Scientist: The site on this peptidase S24-like protein from Paenibacillus mixes acidic side chains, hydrophobic patches and exposed backbone. How does a nanobody satisfy such different chemistries at once?

The target sequence is: MGKFFYRVNDDGMSGDYIHDGDLVLISETQYVSPNEISAIASDLDISRILLRRVTTDGSVYILVPSNPEYELESREEILVVGKVIKKVI

The starting nanobody is: QVQLVESGGGLVQAGDSLRLSCAASGRTFLTPAAGWFRQALGKEREFVAVIRLIDGSTYYTDSVKGRFTISRDNAKNTVYLQMNSLKPEDTAVYYCARALRQRVRGYYEPEKYDYWGQGTQVTVSS

Structure prediction before any mutation:
Amino acid sequence: MGKFFYRVNDDGMSGDYIHDGDLVLISETQYVSPNEISAIASDLDISRILLRRVTTDGSVYILVPSNPEYELESREEILVVGKVIKKVI
Amino acid sequence: QVQLVESGGGLVQAGDSLRLSCAASGRTFLTPAAGWFRQALGKEREFVAVIRLIDGSTYYTDSVKGRFTISRDNAKNTVYLQMNSLKPEDTAVYYCARALRQRVRGYYEPEKYDYWGQGTQVTVSS
């Protein structure tokens, strides 16, 4: 079970004081919890990671930003690589 | 980065039981679902069972309900298929599979699975 640092590349979680360019510590996990910020990879080589809270309507996942300028996204499937456990200033 | 190895196949009589095992190695923490498929001679690979690791829920194809049980041992990174009351129609190569992507629904299609074992033959004689 591993942890890795990730440099944030959008402002989607600015309501949680996580901004573009910030460094976060991600703990590897496959699990999703509504109170945690999940790390969602775009592909298997993990070239891009999106940080969002995740919920569901029973049919799809809904990716929830904490920044009101960002829209909700719905996805039929997600590639979960971890969760944020710490912001590194 | 996940390798899957099936074991436990063999030749048995109708009415017998058999337990298949699927041992996983590598980064199994990224596989939120595990499934079993089978392929009989001259037929397409078909869904048998799935277990979702997020909530532990299971689903089975109708022809095996009440006879087969999928289960998991987290400490051993192993998924099992307990097959009871075997019938000649259960004769097939059985494959285990793991999915990297989480879905709310729909692990029935082979295309939803990212890693596959090599298969183990189950033959049920009458």
């Amino acid at each position: 079970m591993g942890k890795f640092f990730y440099r944030v590349n959008d402002d989607g979680m600015s309501g949680d004081y996580i901004h573009d360019g910030d460094l976060v510590l991600i703990s590897e996990t496959q699990y999703v919890s509504p109170n945690e910020i999940s790390a969602i990879a775009s592909d298997l080589d993990i070239s891009r990671i999106l940080l969002r809270r995740v919920t569901t309507d029973g049919s799809v996942y809904i990716l929830v930003p904490s920044n009101p300028e960002y829209e909700l996204e719905s996805r039929e499937e997600i590639l979960v690589v971890g969760k944020v456990i710490k912001k590194v200033i | 980065q996940v390798q899957l190895v099936e074991s436990g196949g063999g030749l048995v009589q109708a009415g017998d039981s058999l337990r298949l095992s699927c041992a996983a190695s590598g980064r199994t923490f990224l596989t939120p679902a595990a499934g079993w498929f089978r392929q009989a001679l001259g037929k397409e690979r078909e869904f048998v069972a799935v277990i979702r690791l997020i909530d532990g829920s299971t689903y089975y194809t109708d022809s095996v309900k009440g006879r087969f049980t999928i289960s998991r041992d987290n400490a051993k990174n192993t998924v099992y298929l307990q097959m009871n009351s075997l019938k000649p129609e259960d004769t097939a190569v059985y494959y285990c599979a793991r999915a990297l992507r989480q879905r709310v629904r729909g692990y029935y299609e082979p295309e939803k699975y990212d890693y596959w074992g090599q298969g183990t033959q189950v033959t049920v004689s009458s």

Colleague: It starts with CDR1 against target residues E28 to Q30, and CDR3 spanning L44, G58 to Y61 and E76 to V80. Numbering is sequential along each chain, not an antibody scheme. All the complexes are models, so every binding outcome is a prediction.

Scientist: What about P32S/Q102H? Binder P32 grazes target Q30, while Q102 hydrogen-bonds to the backbones of Q30 and I78 and rests against Y61 and V80.

Colleague: That variant ranks worse, so the starting sequence remains the working design. H102 keeps the bonds, but S32 has no steady contact. The small serine or the rigid imidazole may fit poorly.

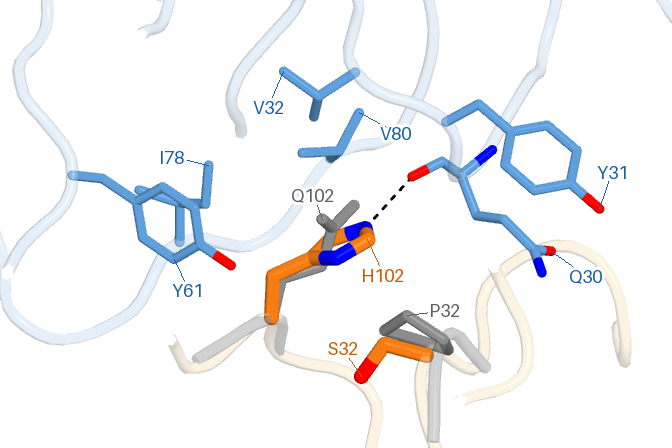
Q102H and P32S near target Q30, Y61 and I78, with old side chains gray, new ones orange and target residues blue. Here and below, any dashes link polar atoms that lie close in one sampled model; only those that persist from model to model count as bonds in the text.

Scientist: And L100A/R105H? In CDR3, L100 lies against target L44 and R105 against S59.

Colleague: The modelled interface improves, and this becomes the working design. A100 only brushes L44 and L79, and H105 stays on S59. Binder D114 now reaches L44, and R103 gains a backbone hydrogen bond to target Y61. Less bulk may let the loop settle.

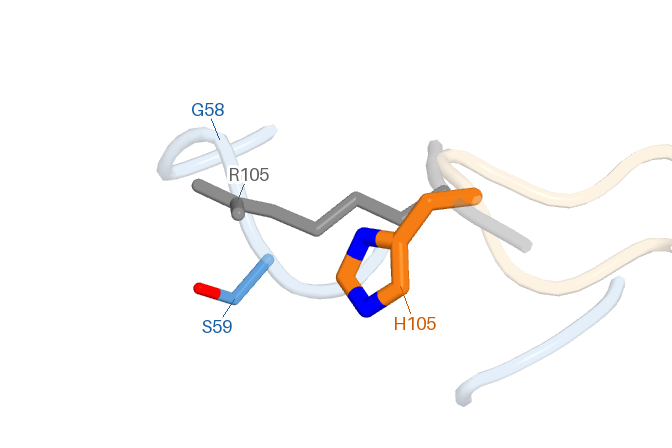
R105H beside target G58 and S59.

Scientist: Next is R101K/H105L. Binder R101 forms a salt bridge with target E77 and touches I78 and L79; H105 meets S59.

Colleague: It is inferior by the score and is dropped. The salt bridge and packing partners persist, so the contacts don't explain why.

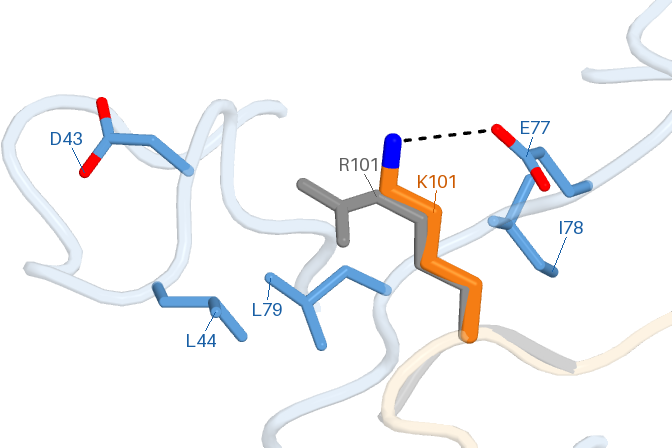
R101K near target E77, I78 and L79.

Scientist: What happens with P32V/Q102N/V104L? P32 skims target Q30, Q102 links the backbones of Q30 and I78, and V104 covers G58 to Y61.

Colleague: The modelled interaction gets stronger, and all three mutations enter the working design. Binder V32 packs against target Q30 and Y31, N102 keeps the hydrogen bonds, and L104 extends to T56. Fuller packing plausibly outweighs the loss of binder R103's salt bridge to E76, though no mutation is isolated.

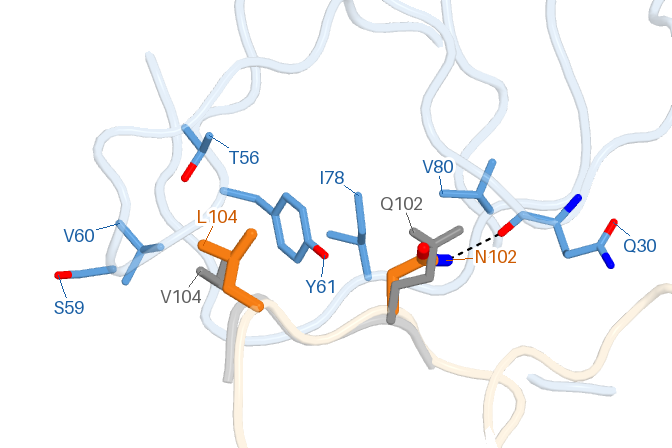
V104L and Q102N among target Q30, T56, Y61 and I78.

Scientist: Consider I54T/R103E/K112V. Binder I54, in CDR2, packs and hydrogen-bonds with target Y31. R103 pairs with E77 and bonds to Y61, while K112 has no steady partner.

Colleague: This ranks far worse and is discarded. T54 keeps only the packing, and E103 puts negative charge beside E77. Repulsion in place of a salt bridge is the likeliest cause.

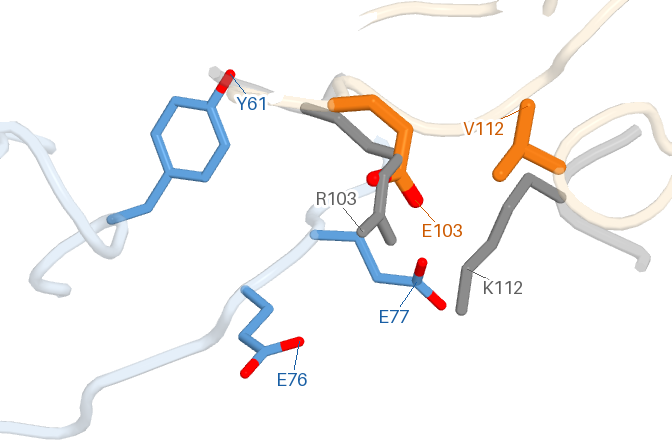
R103E and K112V, with target Y61, E76 and E77.

Scientist: How does L30D/V32I/L104F fare? Binder L30 grazes target Q30 and V81, V32 meets Q30 and Y31, and L104 covers T56 and S59 to Y61.

Colleague: The modelled interface deteriorates sharply, so the working design stands. I32 loses Y31, D30 makes only glancing contact, and F104 adds G58. The larger side chains may crowd the fit, or aspartate may dislike its partly nonpolar surroundings.

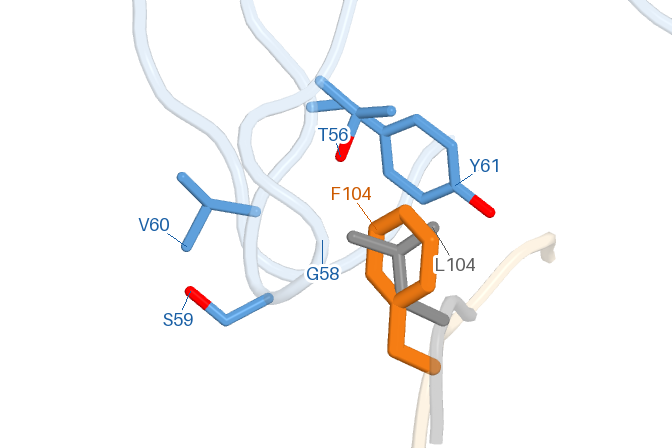
L104F against target T56 and G58 to Y61.

Scientist: And L30M/A100L? Both old residues touch the target lightly, L30 at Q30 and V81, A100 at L44 and L79.

Colleague: The pair is predicted to be harmful and isn't kept. M30 remains peripheral. L100 regains L44, but binder D114 and Y115 lose it, again suggesting that bulk at 100 obstructs other contacts.

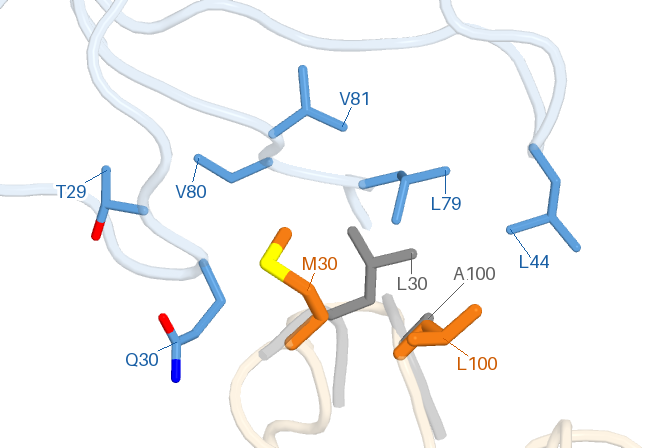
L30M and A100L near target Q30, L44 and V81.

Scientist: What of R101M/N102K? R101 pairs with target E77, and N102 bonds to the backbones of Q30 and I78.

Colleague: It ranks worse, and we set it aside. M101 keeps the packing without the salt bridge. K102 touches the target's V32 but loses the bond to Q30, which may help hold the neighboring loops, since binder V32 and I54 also lose contacts with Y31.

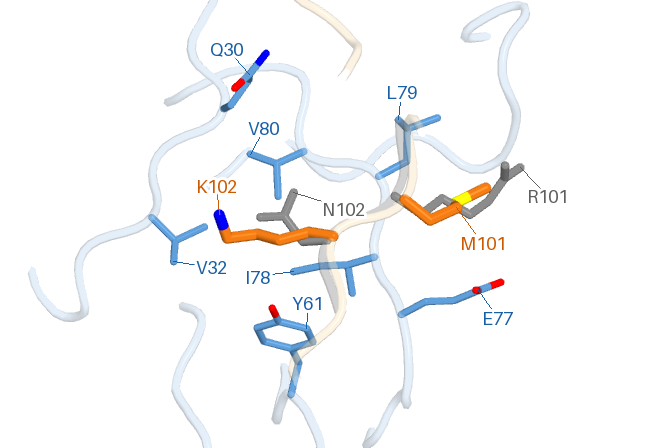
N102K and R101M near target Q30, Y61 and E77.

Scientist: Then N102V/D114G? Besides its hydrogen bonds, N102 leans on target Y61; D114 rests on L44.

Colleague: That is far inferior by the score and goes no further. The pose is too uncertain to read contacts from. Valine has no side-chain hydrogen bond to offer and glycine could loosen CDR3, but these are guesses.

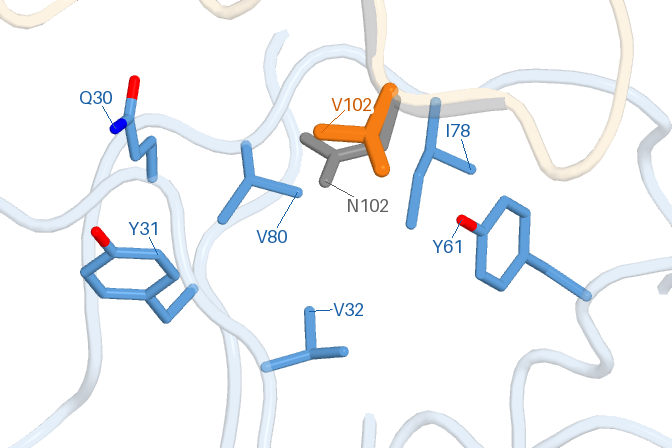
N102V with target Q30, Y61 and I78.

Scientist: Take F29S/V32P in CDR1. F29 lies on target E28 and bonds through its backbone to Q30; V32 contacts Q30 and Y31.

Colleague: The modelled interaction gets weaker, so neither is retained. S29 still bonds to Q30 but leaves E28, and P32 misses Y31. New contacts from binder L30 and T31 apparently don't compensate.

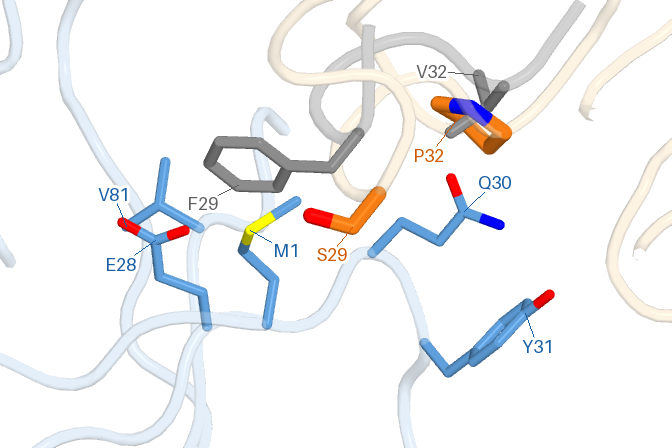
F29S and V32P near target E28, Q30 and Y31.

Scientist: What about R101A/L104F? R101 spans target E77 to L79, and L104 occupies the patch from T56 to Y61.

Colleague: It ranks worse and is left behind. F104 again adds G58, but A101 touches only E77, with no salt bridge. Uncovering I78 and L79 probably costs something, though phenylalanine may share the blame.

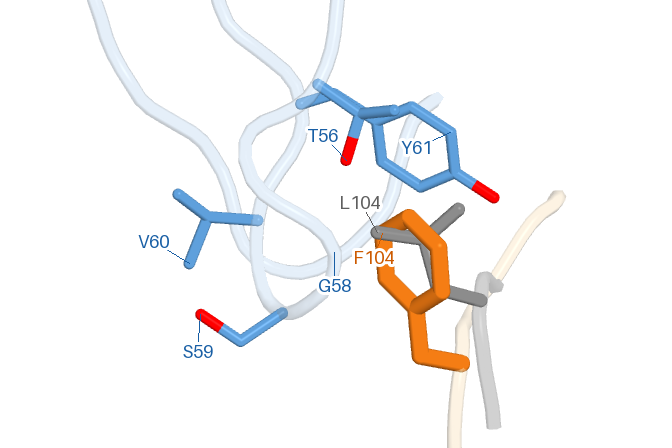
L104F beside target T56, G58 and Y61.

Scientist: And F29P/V32T? These replace the packing on target E28 and on Q30 and Y31, respectively.

Colleague: The modelled interface deteriorates, leaving the working design unchanged. P29 has no steady contact, and proline lacks a backbone NH to donate. T32 loses Y31 despite its valine-like shape, hinting that nonpolar character matters there.

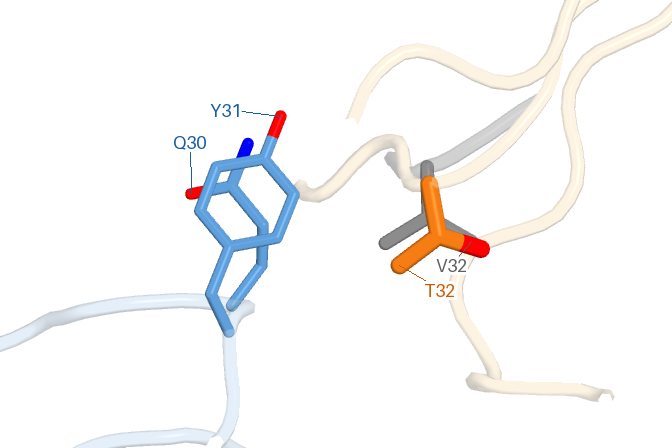
V32T beside target Q30 and Y31.

Scientist: How about R103K/D114S? R103 engages target E77 and Y61, and D114 touches L44.

Colleague: It ranks far worse and is rejected. No reliable pose emerges, so contacts can't explain it. Keeping the positive charge at 103 doesn't rescue this pair.

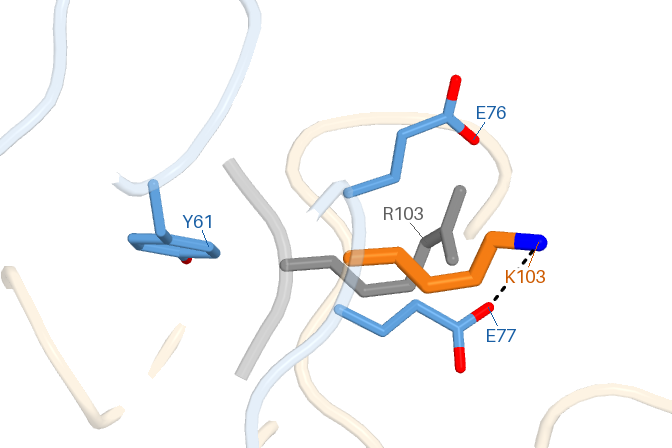
R103K with target Y61, E76 and E77.

Scientist: Next, I54F/L104S. I54 packs and hydrogen-bonds with target Y31, while L104 covers T56 and S59 to Y61.

Colleague: These are predicted to be harmful and aren't carried forward. F54 keeps only the packing. S104 hydrogen-bonds to the S59 backbone but abandons T56, V60 and Y61, probably a poor trade.

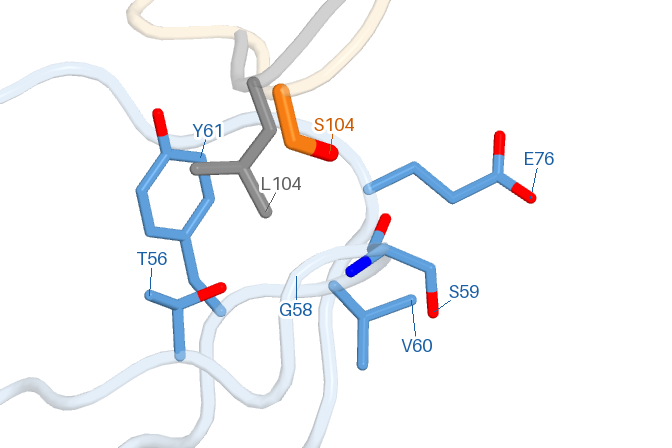
L104S near target T56, S59, V60 and Y61.

Scientist: What does T31V/L53F do? Binder T31 brushes target Q30 and Y31, and L53 brushes Y31.

Colleague: It ranks about the same, so the working design stays. V31 makes a backbone hydrogen bond to Q30, and F53 still only skims Y31. Both side chains seem peripheral.

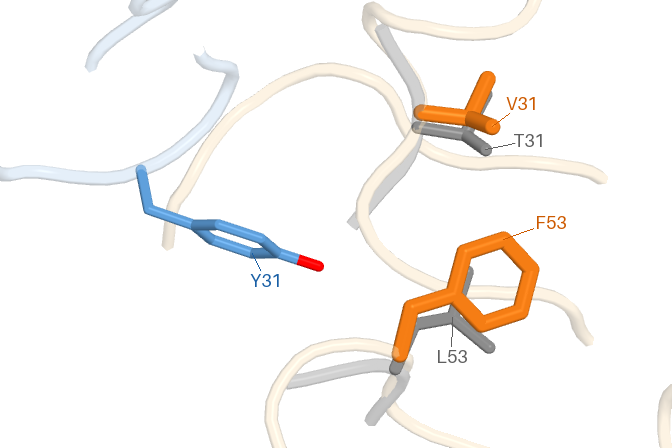
T31V and L53F beside target Y31.

Scientist: And R103K/K112H? R103 has its bonds to target E77 and Y61; K112 has no lasting target contact.

Colleague: The modelled interaction gets much weaker, and the variant is dropped. K103 touches E77 but loses both bonds, while H112 makes no steady contact. Arginine's reach and broad guanidinium group probably matter beyond charge alone.

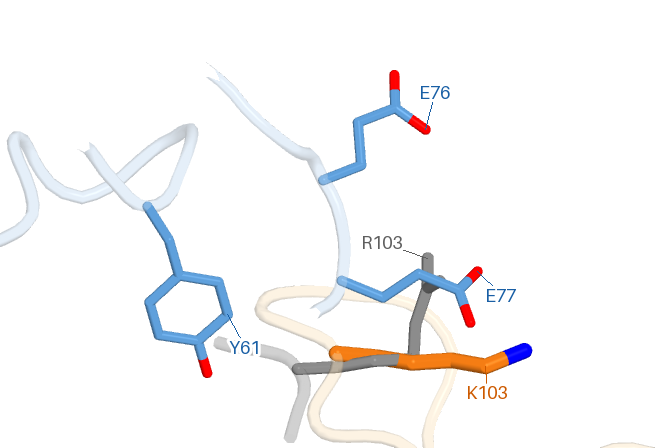
R103K near target Y61, E76 and E77.

Scientist: Consider F29Y/R103L. F29 contacts target E28 and Q30, and R103 contacts E77 and Y61.

Colleague: It is far inferior by the score and isn't adopted. The pose shifts: Y29 lands on target I46, L103 merely grazes E76, and binder R101 leaves I78 and L79. Losing the arginine may unseat the loop.

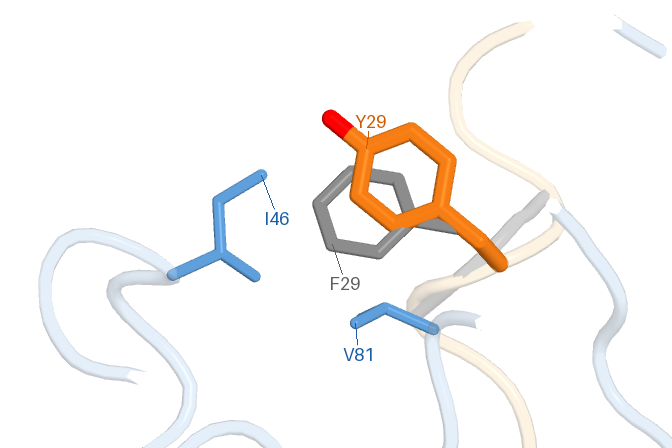
F29Y near target I46 and V81, with the old binder laid onto the new pose.

Scientist: What about I54V/R101Y? I54 packs and hydrogen-bonds with target Y31; R101 pairs with E77 and lies along I78 and L79.

Colleague: The modelled interface improves, and this becomes the working design. V54 keeps the Y31 packing without the bond. Y101 gives up the salt bridge but covers target L44 as well as E77 to L79. A broad ring may suit this largely hydrophobic patch, although I54V could contribute.

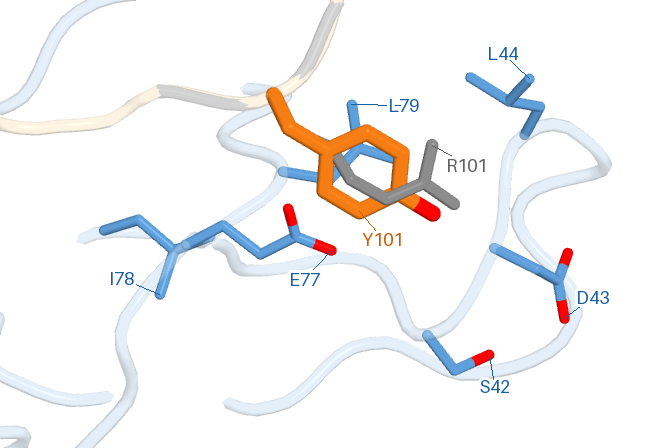
R101Y against target L44, E77, I78 and L79.

Scientist: Which design is best overall?

Colleague: That one, carrying P32V/I54V/L100A/R101Y/Q102N/V104L/R105H. It ranks far better than the start, with a confidently predicted interface.

Its sequence is: QVQLVESGGGLVQAGDSLRLSCAASGRTFLTVAAGWFRQALGKEREFVAVIRLVDGSTYYTDSVKGRFTISRDNAKNTVYLQMNSLKPEDTAVYYCARAAYNRLHGYYEPEKYDYWGQGTQVTVSS

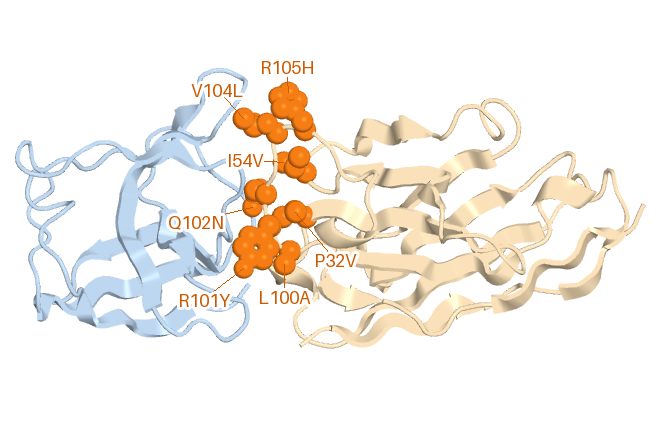
The final complex, with the target pale blue, the binder pale orange and side chains that differ from the start as orange spheres.

Scientist: So what does this target want from a binder?

Colleague: The predictions favor an interface carried by CDR3: tyrosine at 101 over target L44 and E77 to L79, a small amide at 102 bonding to the Q30 backbone, arginine at 103 facing E77, and leucine at 104 on the T56 to Y61 patch. Alanine at 100 seems to leave room for binder D114 to reach L44, and histidine at 105 sits by G58 and S59. In support, they favor phenylalanine at 29 against target E28, and valines at 32 and 54 against Y31.

Above all, they argue against replacing R103, even with lysine. They also disfavor bulk at 100, serine or phenylalanine at 104, and losing the amide at 102 or the aspartate at 114. Since the mutations always come in groups, each single-position preference is an inference.